Side-chain swaps in a minibinder against a peptidyl-prolyl cis-trans isomerase

Target, a eukaryotic peptidyl-prolyl cis-trans isomerase: MNKLLWTILSIFLLLQKDLVSGENPEITHKAYFDVSINNKPVGRITFGLYGKVVPKTVENFVSICKGTVVNGKMLSYTNSIFHRIIPNFMAQGGDITNFNGTGGLSIYGNKFADENFVLKHTKKGMLSMANAGRNTNGSQFFILFVPTPWLDGRHVVFGEVIDGLDKLVQIEAVGSESGEPSKRVLITKSGVL

Starting minibinder, 91 residues: SWEGLSPKERKVAEEEEEAREEADYKEEFIYFKAWQALLQFAAKMKASPGGADRKKILEDLLRKTDKLERQLDKLHADYRKKRRAIKAKLQ

The two are predicted to dock like this:
């Protein structure tokens, strides 16, 4: 019995029904990363965030984009990296404590609950929370290169790239099948608009 | 909560969390490969209305997904074994 095939087929069939019409959630916040690859500036990626749908998740991301001190620790995406980049899948970053995927911290503590799964992984540029299972959100996130519907209901989607999609192409180009980037992808500055 | 854990218990908890994260990343990657195989199958089926080509296209999908399922089963077994080994350090 191939349970993996049945799982993927079920998701595919549901996706075909759900992709007939789209909605445009209200963007309530804008944030940005300035990105370099091997110390050469690539440019700015700007995010629109869905603060009415996932206000707690958005506040965490915005606060870390601005830089904030929580329990004596500076939480900032500035000077962090994209440590895992898989072409035709996603770029992952936001490990602000260990810089290698093993760490992260939220403004609410080490981890916080999955706020909801209302938003789906529908297109390139969607922004979603990385985790280590249910209710383990910290600071790590990923940006999609393609739709990833098998992640729906497992990762909290909270925004999208609204400018700088061409910069994602450059980031994708230094990824690998294992996810180890071939060049250092650094967030040289993060903030809000 | 890590409060109230000894240094040894905290280190074991950190190792367990790291092992869980690694297993989750590998599992999501296996699902990614399975999804790609399904998309390739759908595209080939759409491009080939003939009967004989369709059988080969389906067999290729089944072969790929059977291999990925074995990888997923091994991943889950390896994770359970690693988790037991990590927890044994508290004995």
């Amino acid at each position: 019995m191939n349970k993996l095939l049945w799982t993927i087929l079920s998701i595919f069939l549901l996706l075909q029904k759900d992709l007939v019409s789209g909605e445009n959630p209200e963007i309530t916040h804008k944030a940005y990363f300035d990105v370099s690859i091997n110390n050469k500036p690539v440019g700015r990626i700007t995010f629109g965030l869905y603060g009415k749908v996932v206000p707690k998740t958005v506040e965490n991301f915005v606060s870390i984009c601005k830089g904030t001190v929580v329990n004596g620790k500076m939480l900032s995406y500035t000077n962090s990296i994209f440590h895992r980049i898989i072409p035709n899948f996603m770029a992952q970053g936001g490990d602000i404590t260990n810089f290698n995927g093993t760490g992260g911290l939220s403004i609410y503590g080490n981890k916080f609950a999955d706020e909801n799964f209302v938003l789906k992984h529908t297109k390139k540029g969607m922004l979603s929370m990385a985790n280590a299972g249910r209710n383990t959100n910290g600071s790590q996130f990923f940006i999609l290169f393609v739709p990833t519907p098998w992640l729906d209901g497992r990762h909290v989607v909270f925004g999208e790239v609204i400018d700088g999609l061409d910069k994602l192409v450059q980031i994708e180009a230094v990824g690998s099948e294992s996810g180890e980037p071939s060049k250092r992808v650094l967030i040289t500055k993060s903030g809000v608009l | 909560s890590w409060e109230g854990l000894s240094p040894k218990e905290r280190k074991v908890a950190e190792e367990e969390e790291e092992a869980r994260e690694e297993a989750d990343y590998k599992e999501e990657f296996i699902y990614f490969k399975a999804w790609q195989a399904l998309l390739q199958f759908a595209a080939k089926m759409k491009a080939s209305p003939g009967g004989a080509d369709r059988k080969k296209i389906l067999e290729d999908l089944l072969r790929k997904t059977d291999k990925l399922e074995r990888q997923l089963d091994k991943l889950h077994a390896d994770y359970r074994k690693k988790r037991r080994a990590i927890k044994a350090k508290l004995q």

The site combined the target's hydrophobic N-terminal helix, including Leu4, Leu5, Ile8 and Phe12, with a neighbouring surface formed by strand residues Arg84, Ile86 and Phe89, helical Trp150 and Leu151, and several loops. The binder's first helix ran across both regions, while its second helix met the target's N-terminal end. All structures and changes in binding described here were predicted by computation, not measured. Each trial was made on the baseline, meaning the best design up to that point, and compared with it. Swaps always refer to binder residues.

In trial 1, Ala34Tyr greatly reduced predicted binding. Ala34, on the first helix, had rested against target Leu4 and Ile8. The variant could not be placed reliably on the target, so its contacts were unknown, but a space suited to a methyl group probably had no room for an aromatic ring.

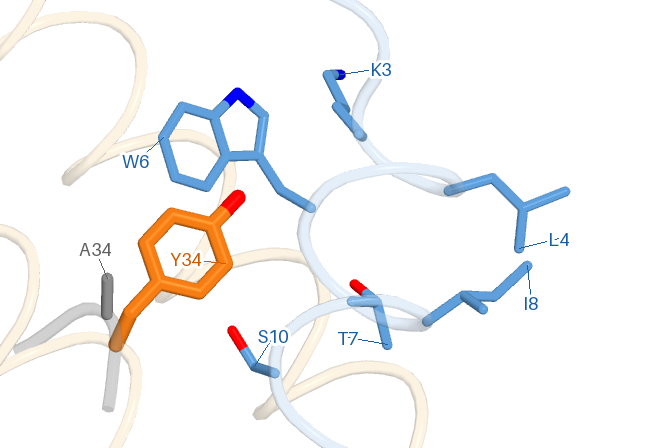
Ala34Tyr near target Leu4, Thr7 and Ile8, with the old side chain in gray, the new one in orange and target residues in blue. These views use one predicted model apiece and draw its polar contacts as dashes; the text goes by what most predictions agree on, which may be fewer bonds.

Trial 2, Leu38Ile, was predicted to impair binding severely. One turn further along the helix, Leu38 had fitted against target Ile8, Leu9 and Phe12, whereas the variant had no well-defined bound position. Isoleucine is as large and about as hydrophobic as leucine but branches closer to the backbone, which suggested that shape mattered here.

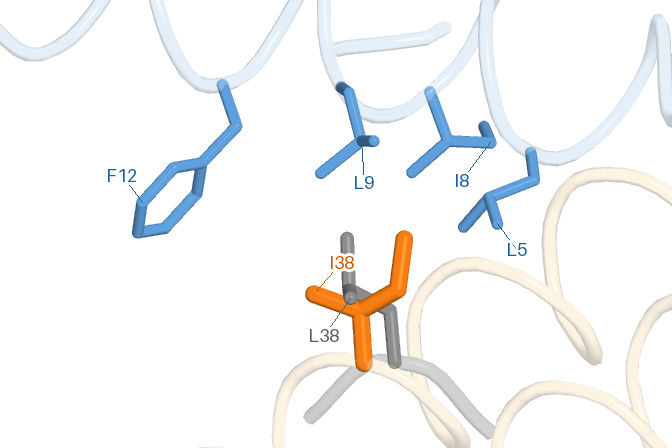
Leu38Ile beside target Leu5, Ile8, Leu9 and Phe12.

With Asp66Tyr/Glu69Gln in trial 3, predicted binding was much reduced. On the second helix, Asp66 had hydrogen-bonded to target Asn2, while Glu69 had touched Asn2 and hydrogen-bonded to the backbone of target Lys3. The new complex was uncertain. Removing both carboxylates may have loosened the hold on the target's N-terminus, although the effects of the swaps could not be separated.

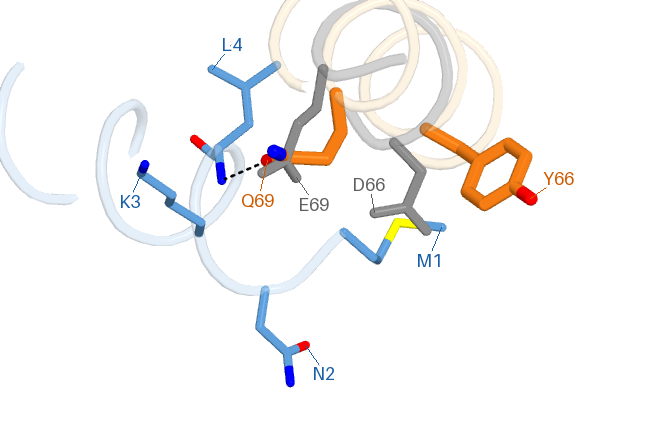
Asp66Tyr/Glu69Gln with target Met1, Asn2, Lys3 and Leu4.

Trial 4 introduced Arg20Gln/Phe32Trp and sharply reduced predicted binding. On the first helix, Arg20 had only grazed target Ala132, whereas Phe32 had nestled among target Ile86, Asn88, Phe89 and Trp150. Crowding by the larger indole was a plausible cause, but the variant gave no dependable arrangement and neither swap was tested alone.

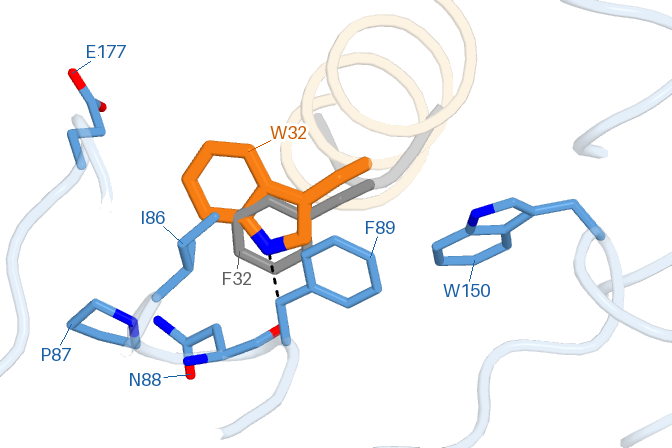
Phe32Trp among target Ile86, Asn88, Phe89 and Trp150.

In trial 5, Phe32Ala caused a large reduction in predicted binding. The binder's placement became unclear, and a methyl group would be unlikely to fill the space that the ring had occupied between target Ile86, Phe89 and Trp150. This single swap pointed to Phe32 as a hydrophobic anchor.

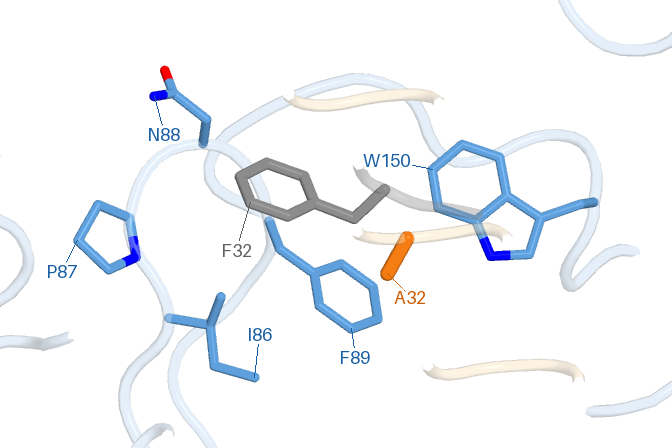
Phe32Ala with target Ile86, Asn88, Phe89 and Trp150.

Glu28Trp, in trial 6, was predicted to impair binding greatly. Glu28 of the first helix had lain against target Leu151 and His155 and hydrogen-bonded to the histidine. No trustworthy complex emerged with tryptophan, which probably both removed that bond and brought more bulk than the space allowed.

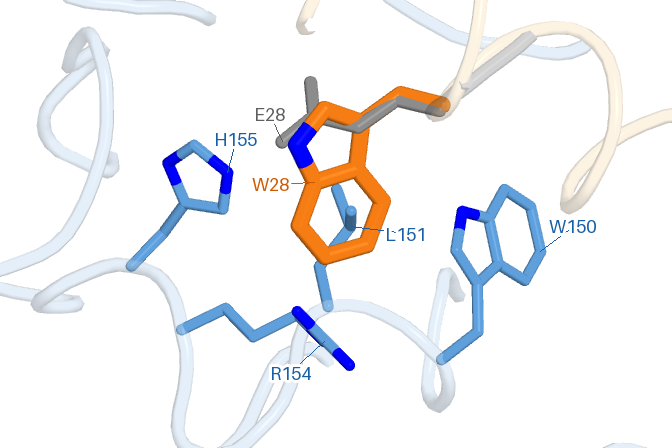
Glu28Trp, overlaid on the earlier design's pose, with target Trp150, Leu151, Arg154 and His155.

In trial 7, Phe29Tyr strongly reduced predicted binding. Phe29, also on the first helix, had covered target Ile86. The added hydroxyl may have been costly to bury beside that nonpolar side chain, but the variant's position was too uncertain to show why so small a change mattered so much.

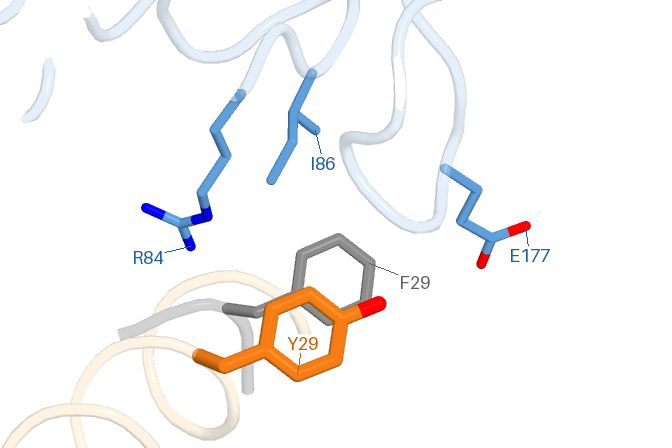
Phe29Tyr near target Arg84, Ile86 and Glu177.

Trial 8, Leu61Met, reduced predicted binding, though less severely than the preceding swaps. Leu61 on the second helix had contacted target Leu5, and the variant could not be positioned with confidence. The more flexible methionine may have made a looser hydrophobic partner. The starting design remained the baseline.

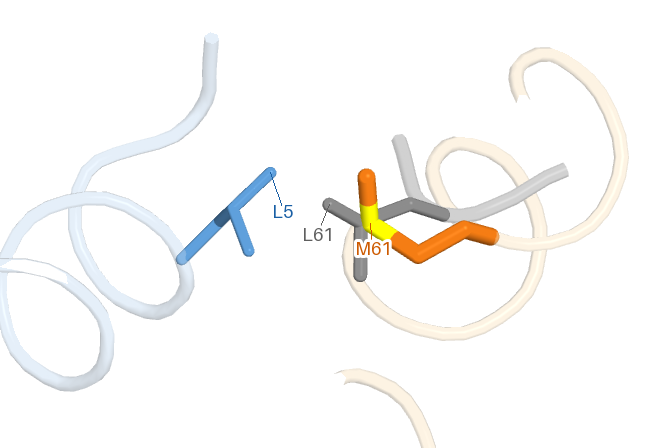
Leu61Met beside target Leu5.

In trial 9, Tyr25Asp greatly improved predicted binding. Tyr25 on the first helix had leaned on target Arg84 and hydrogen-bonded to target Gln92 and Gln140. Aspartate gave up those bonds but stayed against Arg84 and formed a salt bridge with it. Binder Glu28 also gained a backbone hydrogen bond with target Trp150. A short acidic side chain apparently suited the arginine better than a bulky phenol, and may have let the helix settle more favourably. This variant became the baseline.

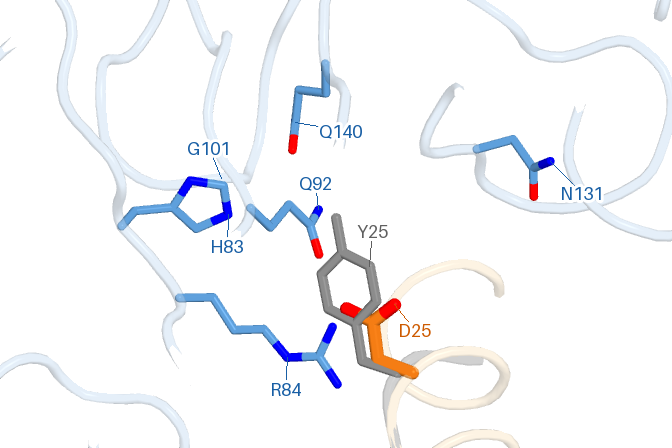
Tyr25Asp with target Arg84, Gln92 and Gln140.

Trial 10, Glu18Asn/Ala42Phe, improved predicted binding. The swaps lay at opposite ends of the first helix's contact face. Position 18 only brushed target Thr102 before and after, while Phe42 reached target Phe12, where alanine had made no lasting contact. Extending the hydrophobic interface with an aromatic ring was an attractive explanation, but a contribution from Asn18 could not be excluded. Both swaps were carried forward.

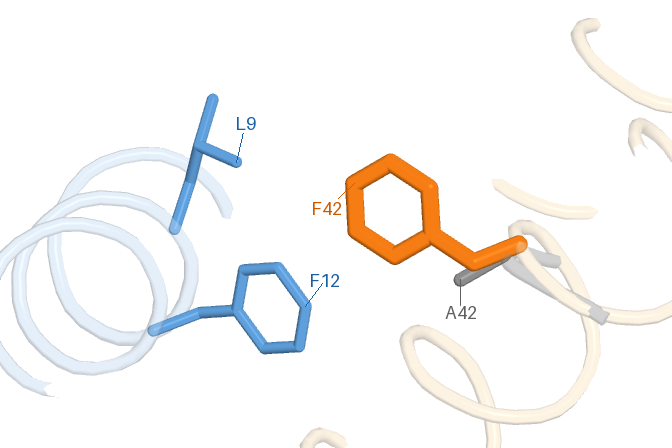
Ala42Phe beside target Leu9 and Phe12.

After Glu69Asp in trial 11, predicted binding was essentially unchanged. Glu69 had contacted target Asn2 and Lys3 and hydrogen-bonded to the Lys3 backbone. The shorter aspartate contacted target Asn2 and Leu4 and bonded to the Leu4 backbone instead. With the charge preserved, one backbone partner seemed about as useful as the other. The baseline kept Glu69.

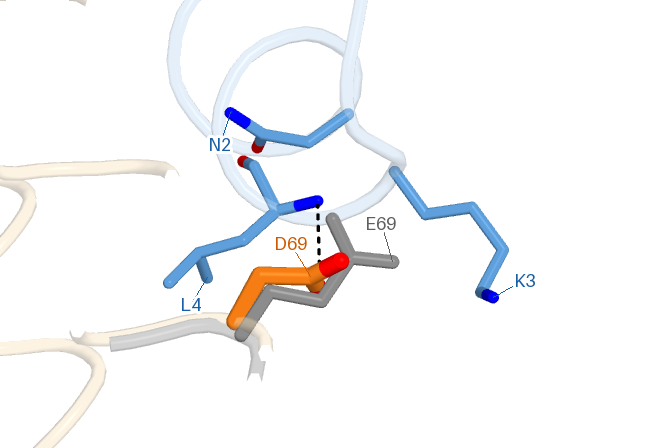
Glu69Asp with target Asn2, Lys3 and Leu4.

Trial 12 combined Thr65Tyr/Leu68Met on the second helix and was predicted to impair binding severely. Thr65 had touched target Leu5 and made both side-chain and backbone hydrogen bonds with target Asn2. Tyrosine kept only the backbone bond and spread over target Asn2, Leu4, Leu5 and Ile8, while position 68 remained at the fringe of target Leu4. Binder Glu69 gained a hydrogen bond to Asn2, but binder Tyr31 lost contact with target Thr7, binder Leu61 parted from target Leu5, and a salt bridge between binder Glu27 and target Arg154 disappeared. The new packing appeared to come at the expense of the surrounding fit.

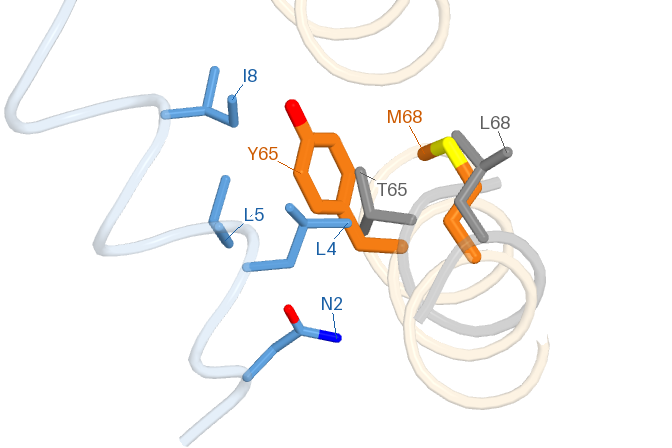
Thr65Tyr/Leu68Met near target Asn2, Leu4, Leu5 and Ile8.

Thr65Tyr alone, in trial 13, also greatly reduced predicted binding. Tyrosine made the same contacts as before and binder Glu69 again bonded to target Asn2, while binder Tyr31 and Leu61 again lost target Thr7 and Leu5, respectively. A large loss therefore required neither Leu68Met nor breakage of the Glu27 salt bridge. The ring probably acted as a wedge, touching more of the target helix itself while displacing its neighbours.

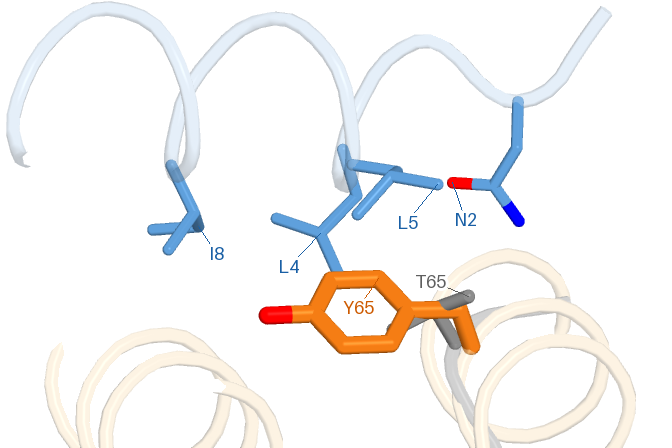
Thr65Tyr against target Asn2, Leu4, Leu5 and Ile8.

In trial 14, Arg20Leu/Asp66Leu left predicted binding much reduced. In this baseline, Arg20 had rested on target Ala132 and Asp66 had hydrogen-bonded to target Asn2. The variant yielded no reliable bound structure. A leucine side chain cannot supply that bond, and Asp66 had also been replaced in trial 3, but each time a second swap left the cause unresolved.

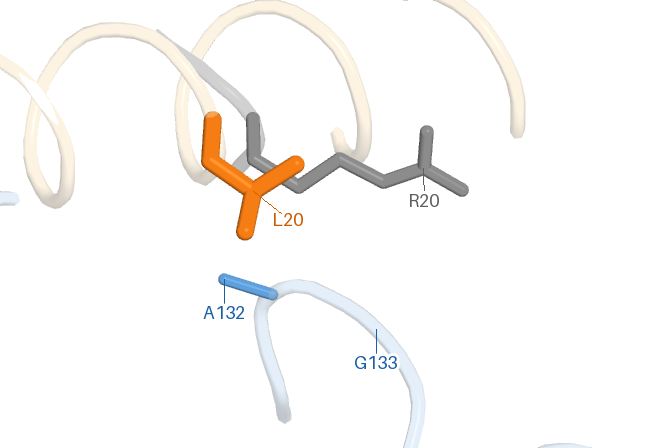
Arg20Leu near target Ala132 and Gly133.

Trial 15, Glu28Arg, was predicted to impair binding strongly. Besides touching target Leu151 and hydrogen-bonding with Trp150 and His155, Glu28 by now formed a salt bridge with target Arg154. Although the variant's contacts could not be established, a longer, positive side chain would be expected to break that bridge and repel Arg154. Together with Glu28Trp, this suggested a need for both negative charge and moderate size.

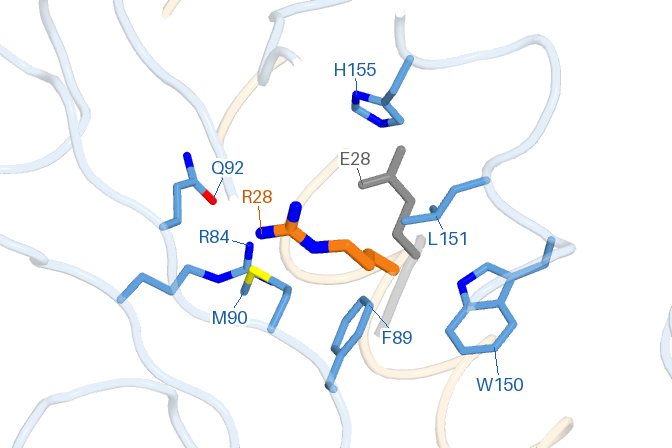
Glu28Arg, overlaid on the earlier design's pose, with target Arg84, Trp150, Leu151 and His155.

In trial 16, Glu21Gly improved predicted binding. Glu21 on the first helix had lain against Ala132 in a target loop, which glycine scarcely reached. The contacts did not explain the gain, and glycine usually destabilizes a helix. Removing a charged side chain from a close approach to the loop may have outweighed that cost. The swap entered the baseline.

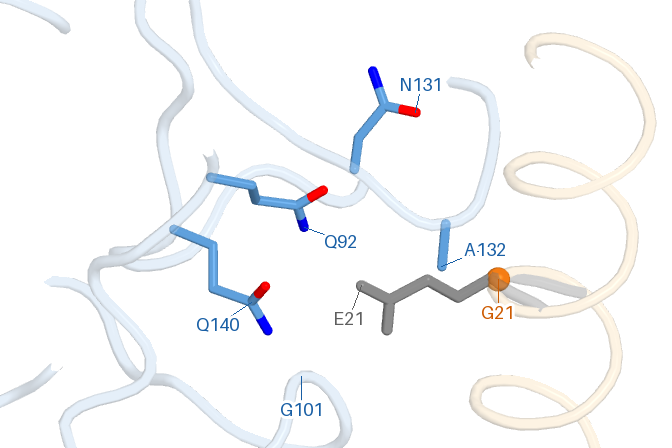
Glu21Gly with target Gln92, Asn131, Ala132 and Gln140.

Asp66Asn, in trial 17, left predicted binding about the same. The amide hydrogen-bonded to target Asn2 just as the carboxylate had, suggesting that a negative charge was not needed at this position. The baseline retained Asp66.

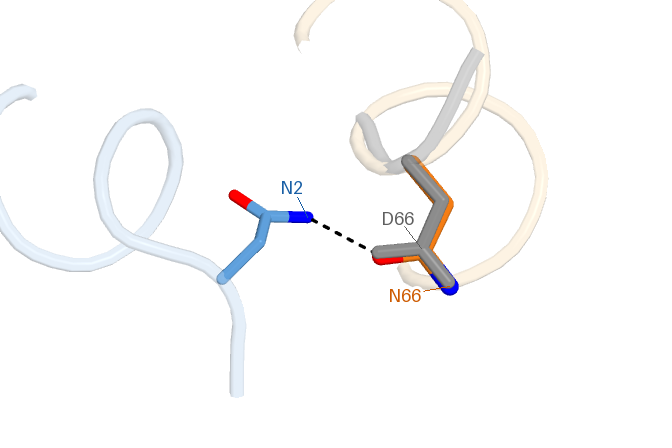
Asp66Asn beside target Asn2.

The best design overall came from trial 16 and carried Glu18Asn/Glu21Gly/Tyr25Asp/Ala42Phe. Its predicted binding was greatly improved over the start, and its interface was modelled with confidence. In that model, binder Asn18 rested on target Thr102, and binder Phe42 touched target Leu9 as well as Phe12.

Final minibinder: SWEGLSPKERKVAEEEENARGEADDKEEFIYFKAWQALLQFFAKMKASPGGADRKKILEDLLRKTDKLERQLDKLHADYRKKRRAIKAKLQ

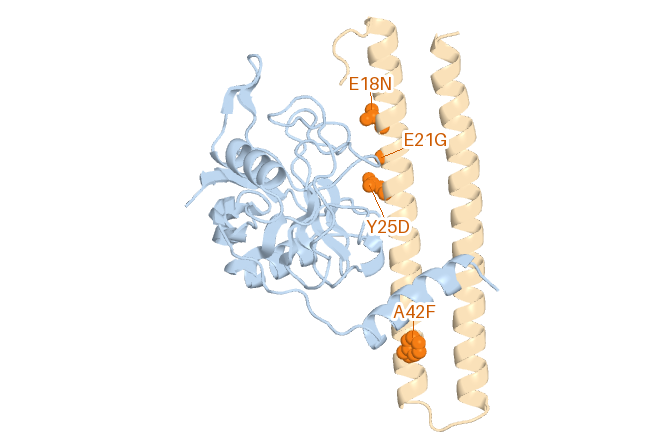
The whole final complex, with the target in pale blue, the binder in pale orange and side chains that differ from the start as orange spheres.

Overall, the predictions favoured a closely fitted hydrophobic face against the target's N-terminal helix, with a small residue at binder position 34 and leucines at 38 and 61. Phe42 extended that face, although it was tested only together with Asn18. Binder Tyr31 and Trp35 bridged this helix and target Trp150 but were never varied. Around target Ile86 and Phe89, phenylalanine was preferred at binder positions 29 and 32.

On the polar side, the predictions favoured acidic residues facing the target's arginines, with binder Asp25 at Arg84 and binder Glu28 at Arg154 and His155, and glycine over glutamate at position 21 beside target Ala132. Near target Asn2, they favoured the compact Thr65 and accepted aspartate or asparagine at 66 and either acid at 69. The changes to avoid were large rings at binder positions 28, 34 and 65, charge reversal at 28, and loss of the ring at 32. Even conservative swaps at 29, 38 and 61 reduced predicted binding, so these positions appeared to require a matching shape as well as hydrophobicity.